The target was the regulatory protein GntR from Caldicellulosiruptor, seen here through its helix-turn-helix (HTH) region; GntR-family proteins are transcription regulators that bind DNA. The binder was a nanobody, a single antibody domain whose loops, CDR1 to CDR3, usually do most of the recognition.

Target sequence: MLKLVISQMSNQPIYEQIKNQIKKQIIEGSLKAGDGLPSIRVLAKELNVSVITTKRAYEELEKEGFIVTVPARRTFVAGIDREKISTLGLQEIENDLKAIVQKAKILGVDLKKLLETIERLYKGEEGQR

Starting binder sequence: QVQLQESGGGLVQAGGSLRLSCAASGRGFSRLNSGWFRQAPGKEREFVATISSSDGSTYYTDSVKGRFTISRDNAKNTVYLQMNSLKPDDTAVYYCAAFPDDDDDDPDAWLKQYWGQGTQVTVSS

A model of the two together, with the target as the first chain:
Amino acid sequence: MLKLVISQMSNQPIYEQIKNQIKKQIIEGSLKAGDGLPSIRVLAKELNVSVITTKRAYEELEKEGFIVTVPARRTFVAGIDREKISTLGLQEIENDLKAIVQKAKILGVDLKKLLETIERLYKGEEGQR
Amino acid sequence: QVQLQESGGGLVQAGGSLRLSCAASGRGFSRLNSGWFRQAPGKEREFVATISSSDGSTYYTDSVKGRFTISRDNAKNTVYLQMNSLKPDDTAVYYCAAFPDDDDDDPDAWLKQYWGQGTQVTVSS
Repeated sequence: MLKLVISQMSNQPIYEQIKNQIKKQIIEGSLKAGDGLPSIRVLAKELNVSVITTKRAYEELEKEGFIVTVPARRTFVAGIDREKISTLGLQEIENDLKAIVQKAKILGVDLKKLLETIERLYKGEEGQR
Repeated sequence: QVQLQESGGGLVQAGGSLRLSCAASGRGFSRLNSGWFRQAPGKEREFVATISSSDGSTYYTDSVKGRFTISRDNAKNTVYLQMNSLKPDDTAVYYCAAFPDDDDDDPDAWLKQYWGQGTQVTVSS
């Protein structure tokens, strides 16, 4: 069952909140392939947001392969391949790492220090620096 | 309420053909779109094909385009999936589905979805 909680106080744009929450529910399996999704207009009314916002969220989810719109007036959760999901997750992680690497270069953090930081965070230890 | 029953599944060799049928009973099927989904062993269910009740337009997932054809006989309330050039990867339980168009005047339209029990298709190499 689709569950969305939108915050006007979040730093994340509303369309991204919609997208990420639907994506999470698909990855977790609470939304399964073939499950219906509300139209962009119904969703906009339910969430009290613009249709442009819900349209953008659905377009991005469809480009990423999480949903499909067929015939032109019905949207479904797409089937997923768990290996493909792991690959897509790695691509998203790589994109985030690109931003972190650029920031590290600007701040003068060398590669060795950056790798040590990543290793520490991966092992569940948090730095206060 | 609409009830759906698939038939026509079975064992077929790679390169072969099979036609699935989905017989509908109950009121209102003529206004519902129809579709096929499938679930392979160890995998999530996935979309295969749809056909519109209003204009007969069709849509297919990429992996079946050119090999599968969905069709509908409104007089018999039956939807078909003609599967040609079958591959071992097509092995799955195939499910028939029926669903209305989205409707701005019925905000619950997206919750209305009917499913059959499934029919097994096995493609041997």

Both chains are numbered sequentially from their first residue. No binding was measured for this account: every structure and every outcome in it was computed.

The site on the target combined two surfaces. One was a strand region, V68 to F76, in which greasy side chains (V68, V70, F76) sat near two positively charged ones, R73 and R74. The other was a loop, A33 to S39, that offered exposed backbone along with L37 and P38. R82 added a further positive charge at the edge. In the starting model, CDR3 of the binder covered much of this site, while CDR2 and several framework residues lay against the strands. Each variant below was built on the template, meaning the best design so far, and replaced it only if predicted to be better.

Variant Q113F, assessed against the target, was predicted to show a loss in affinity. Q113, in CDR3, had used its side chain to hydrogen-bond both the backbone of target G34 and the side chain of R74. The phenylalanine had no reliably predicted placement. It cannot form such hydrogen bonds, which probably accounts for the loss. The template was unchanged.

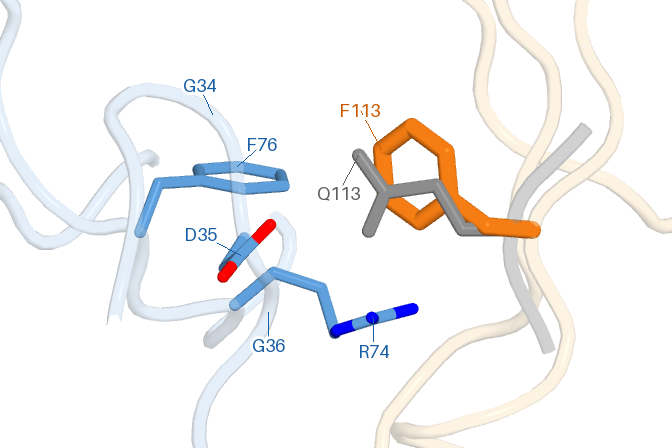
Q113F, with target residues G34, D35, G36, R74 and F76; the old side chain is gray, the new one orange and the target blue. These views use one predicted model apiece and draw its polar contacts as dashes; the text follows the consensus of the predictions, so the two can differ.

Judged against the template, N33F with T50S was predicted to confer diminished binding. N33, in CDR1, had made no steady contact, whereas T50, in CDR2, had rested against target V70. Neither new side chain settled into a dependable position. Serine offers less nonpolar surface to V70 than threonine, but the two swaps came together, so the fault cannot be assigned. The template stayed.

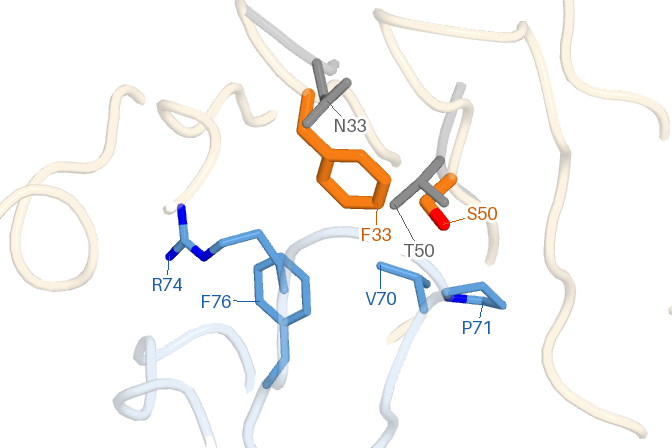
N33F and T50S, with target residues V70, P71, R74 and F76.

Next came the binder carrying D108N, which was predicted to match the template. D108, in CDR3, had no steady contact with the target, and neither did the asparagine. T50 lost its contact with V70 in this model, without visible cost. A swap that removes a charge far from the partner would be expected to matter little. The template was kept.

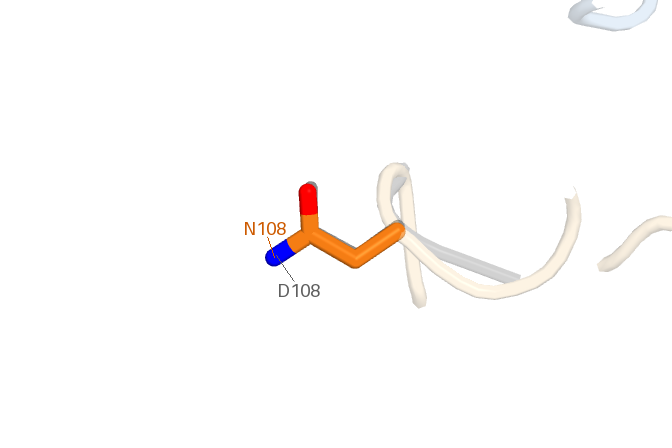
D108N, with no target residue close enough to be drawn.

Put simply, T50V with L111R was predicted to make the binder stick to the target just as before. V50 kept the CDR2 contact with V70, as one nonpolar surface against another. In CDR3, L111 had touched nothing steadily, and R111 only grazed R74, where two positive charges have little to offer each other. Framework residue R45 lost its contact with A33. The template did not change.

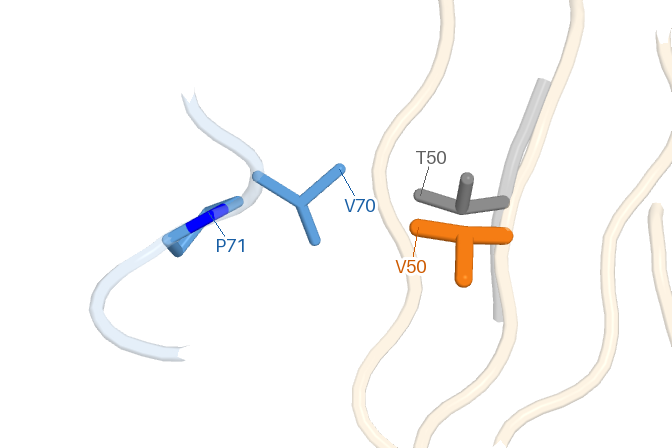
T50V, with target residues V70 and P71.

Under Y59H, the interface was predicted to become neither stronger nor weaker. Y59, in CDR2, had lain against V68 and V70; H59 kept only V68. Elsewhere, the binder's E44 gained contact with R82 and D101 with A72, while Q113 lost its hydrogen bond to R74. These gains and losses may have offset one another. The template remained in place.

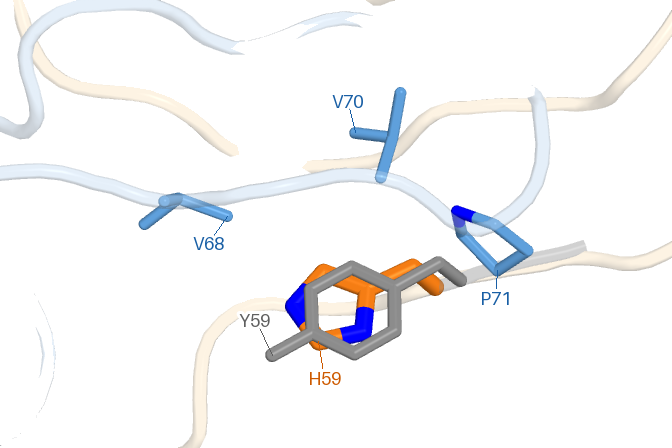
Y59H, with target residues V68, V70 and P71.

Binding to the target was then assessed for the G28T variant, which was predicted to bind as strongly as the template. Position 28, in CDR1, had no steady target contact before or after the swap. Small shifts appeared elsewhere: L111 met M1 of the target, and R45 left A33. A small side chain away from the partner would be expected to change little. The template was retained.

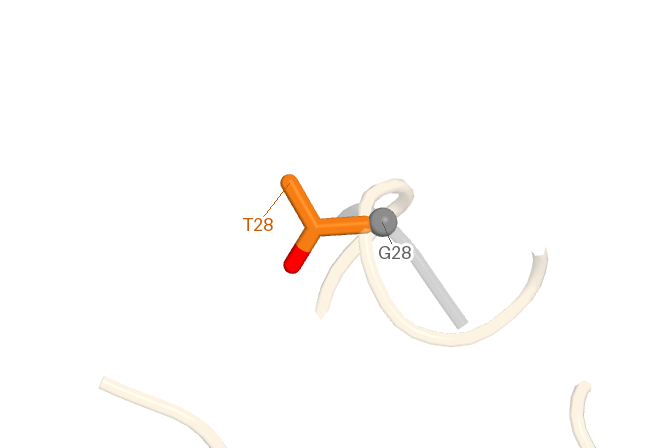
G28T, with no target residue close enough to be drawn.

Variant W110R, set against the target, was predicted to bring a loss in affinity. W110, in CDR3, had spread over G36, L37 and P38, and its backbone had hydrogen-bonded R74. The arginine could not be placed with confidence. Replacing a broad aromatic surface with a charged chain probably gave up the nonpolar contact with L37 and P38. The template stood.

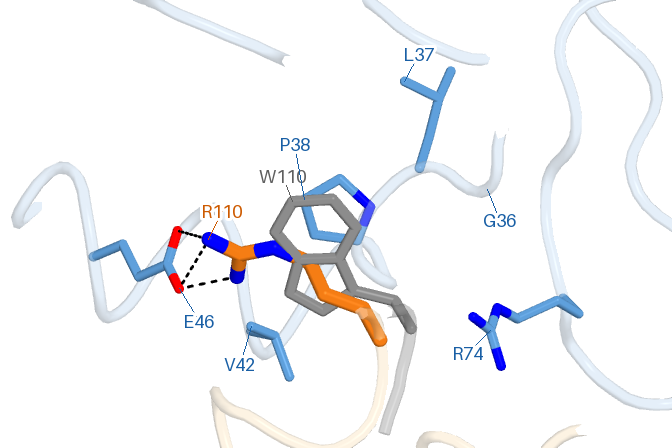
W110R, with target residues G36, L37, P38, V42, E46 and R74.

Judged against the template, W110D was likewise predicted to confer diminished binding. The same tryptophan contacts were at stake, and the aspartate had no trustworthy position either. Its negative charge might have been expected to suit nearby R74, yet the prediction was still a loss, so the missing nonpolar surface seems the likelier reason. The template was not replaced.

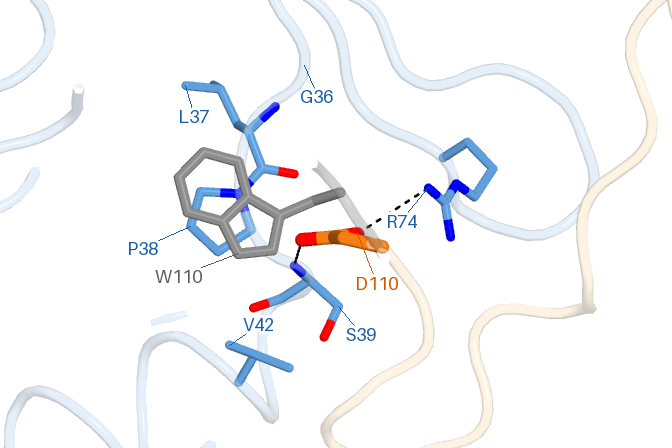
W110D, with target residues G36, L37, P38, S39, V42 and R74.

The next binder carried F99Y and D103K, both in CDR3, and was predicted to outperform the template by a wide margin. Y99 kept the aromatic contact with R74 and F76, and K103, like D103, only brushed V42. Around them, S52 reached R73, D102 formed a salt bridge with R74, and the backbone of A109 hydrogen-bonded R74; R45 let go of A33, and Y59 of V68. The new pairing of opposite charges may have helped, but the separate shares of the two swaps are unknown. This variant became the template.

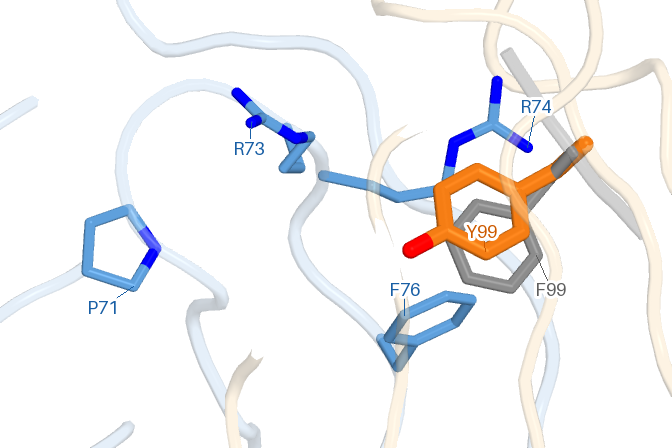
F99Y, with target residues P71, R73, R74 and F76.

Put simply, D102G was predicted to make the binder stick to the target far less tightly. D102, in CDR3, had touched S39 and R74, formed a salt bridge with R74, and paired backbone to backbone with R73. G102 kept only a backbone pairing, now with A72. F47 also lost V68 and F76, and S52 its hydrogen bond to R73. Losing a negative charge beside arginines is a likely cause. The template held.

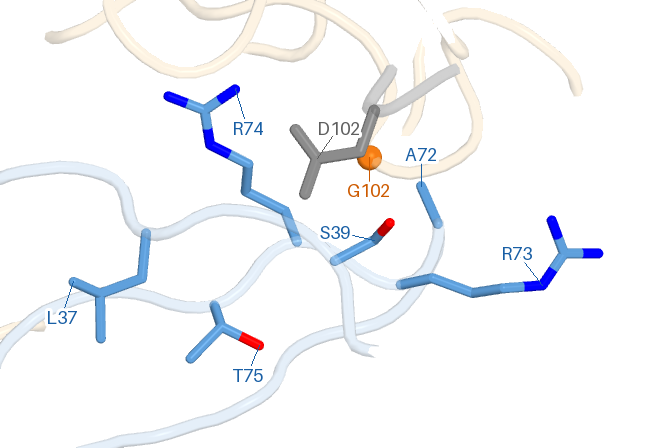
D102G, with target residues L37, S39, A72, R73, R74 and T75.

Under S52P, the interface was predicted to become neither stronger nor weaker. S52, in CDR2, had hydrogen-bonded R73 and rested against it; P52 merely grazed it, and the nearby D55 lost its salt bridge with the same arginine. The contacts do not explain why these losses cost nothing. The template was left as it was.

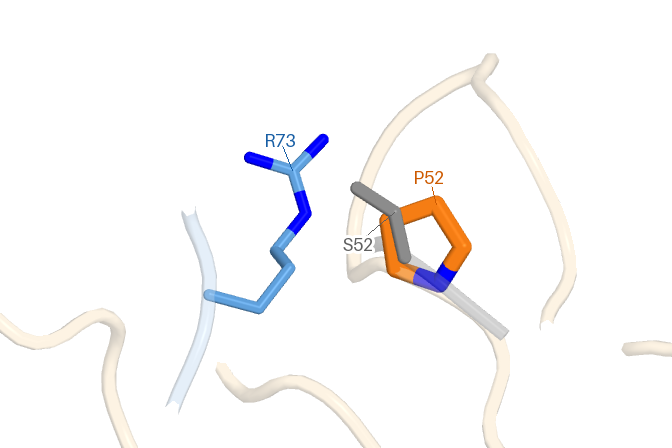
S52P, with target residue R73.

The N33D variant was assessed for binding to the target, and was predicted to bind more strongly than the template. At this CDR1 position, asparagine and aspartate alike only skimmed R73. D101 gained contact with R73, but S52 lost its own, and D102 lost both its contact and its salt bridge with R74. A negative charge near positive R73 offers a plausible, if partial, reason. This variant became the new template.

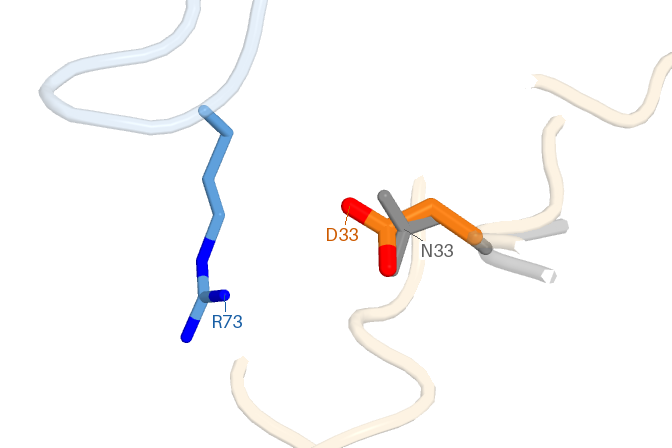
N33D, with target residue R73.

Variant Y99Q, tested computationally against the target, was predicted to suffer a large loss in affinity. Y99 had lain against R74 and F76, and Q99 found no convincing position. Glutamine is polar but not aromatic, so the loss of the ring's surface against F76 is the probable reason. The template was unaltered.

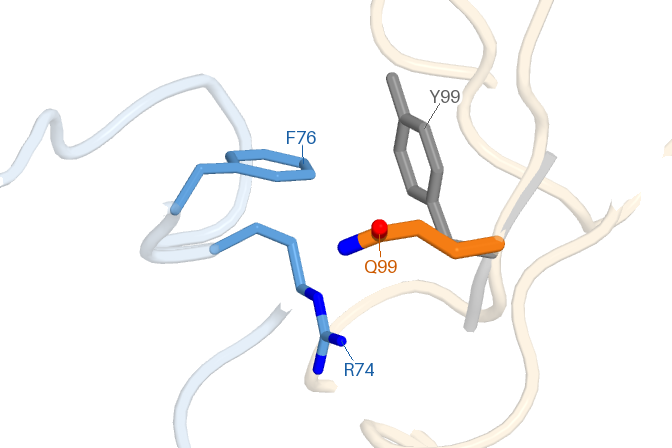
Y99Q, with target residues R74 and F76.

Judged against the template, S52Y was predicted to confer greatly diminished binding. Y52 did gain contacts, touching V70 and R73 and hydrogen-bonding the backbone of P71, while F47 lost V68. On contacts alone this looks favorable, so they do not explain the result; the bulk of tyrosine may be poorly tolerated here. The template persisted.

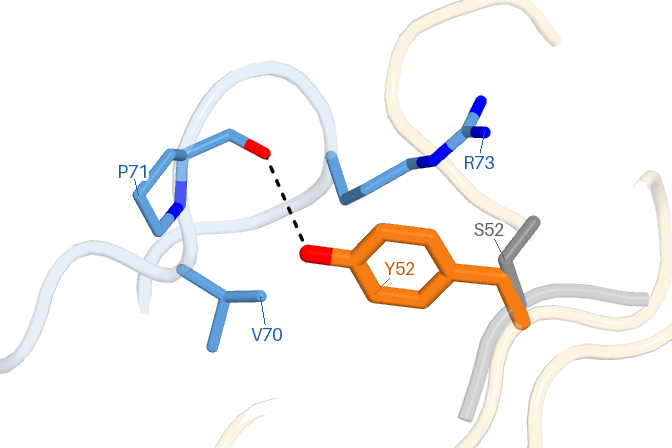
S52Y, with target residues V70, P71 and R73.

Another binder carried Y99M and Q113R, and was predicted to underperform the template by a wide margin. Y99 had met R74 and F76; Q113 had hydrogen-bonded R74 and the backbone of G34, and touched F76. Neither replacement was confidently placed. Methionine lacks an aromatic ring, and arginine brings positive charge towards R74, but the pair cannot be separated. The template carried on.

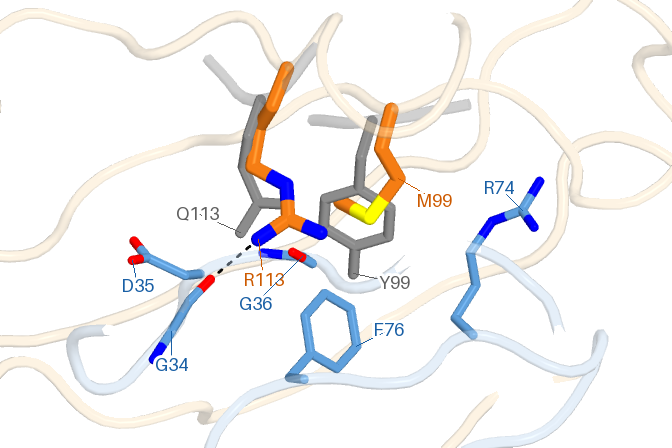
Q113R and Y99M, with target residues G34, D35, G36, R74 and F76.

Put simply, Y59L with L111R was predicted to make the binder stick to the target far less tightly. Y59 had covered V70 and P71, and L59 kept only V70; R111, like L111, had no steady contact. F47 lost V70, while W110 exchanged L2 for G36. The smaller, non-aromatic leucine may cover the strand less well, though the swaps were not tested apart. The template endured.

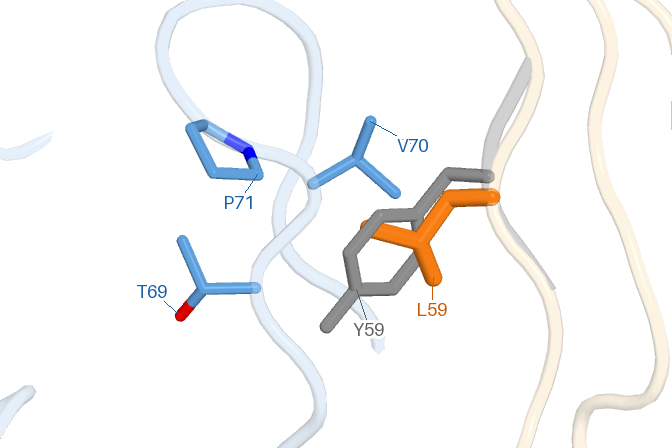
Y59L, with target residues T69, V70 and P71.

Under A109W, the interface was predicted to become weaker. A109, in CDR3, had only skimmed R74, and W109 lay firmly against it. Meanwhile D102 lost S39 and its backbone pairing with R73, and Q113 lost its hydrogen bond to R74. The large ring probably disturbed its neighbors more than it contributed. The template was kept.

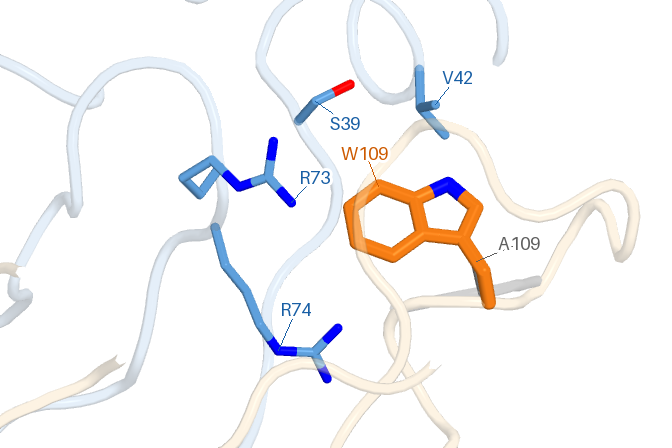
A109W, with target residues S39, V42, R73 and R74.

Binding to the target was assessed for the S52E variant as well, and it was predicted to bind far less strongly than the template. S52 had hydrogen-bonded R73, whereas E52 had no settled position. Opposite charge alone should have favored glutamate near R73, so the contacts leave the result unexplained; a longer side chain may simply fit badly. The template was unchanged.

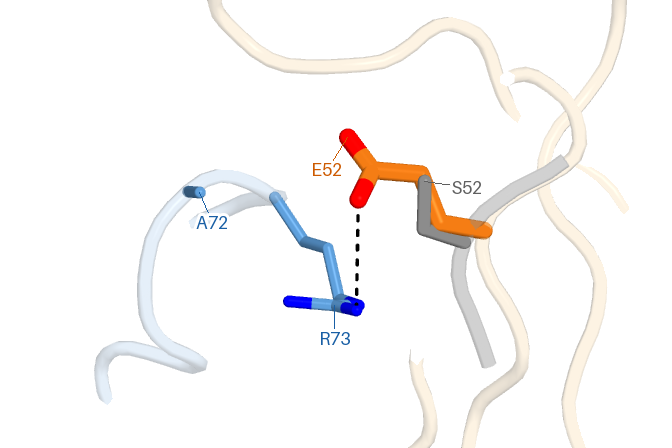
S52E, with target residues A72 and R73.

The best design overall was therefore the starting nanobody with F99Y, D103K and N33D, predicted to be far better than the start.

Final binder sequence: QVQLQESGGGLVQAGGSLRLSCAASGRGFSRLDSGWFRQAPGKEREFVATISSSDGSTYYTDSVKGRFTISRDNAKNTVYLQMNSLKPDDTAVYYCAAYPDDKDDDPDAWLKQYWGQGTQVTVSS

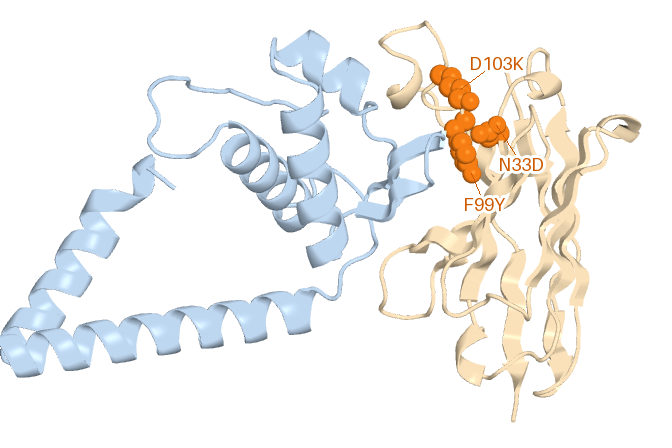
The whole final complex, with the target pale blue, the binder pale orange, and the side chains changed from the start (N33D, F99Y and D103K) as orange spheres.

What this target wants from a binder, as far as the predictions go, is a CDR3 that joins aromatic surface to well-placed polar groups. Position 110 favors tryptophan over L37 and P38; either charge there was predicted to hurt. Position 99 favors an aromatic ring against R74 and F76, with tyrosine in the best design. Position 113 favors glutamine, which can hydrogen-bond R74 and the backbone of G34. Position 102 favors aspartate beside the arginines, and position 33 appears to gain from it too. Negative charge is no universal remedy, however: at position 52 glutamate and tyrosine were both predicted to be harmful, while serine and proline were equivalent, so a compact residue looks safer. Bulk at position 109 is also best avoided. Position 50 accepts valine against V70. Position 59 tolerated histidine in the starting design, and doubt remains over leucine, as it does over the value of lysine at 103, because each was tried only alongside another swap.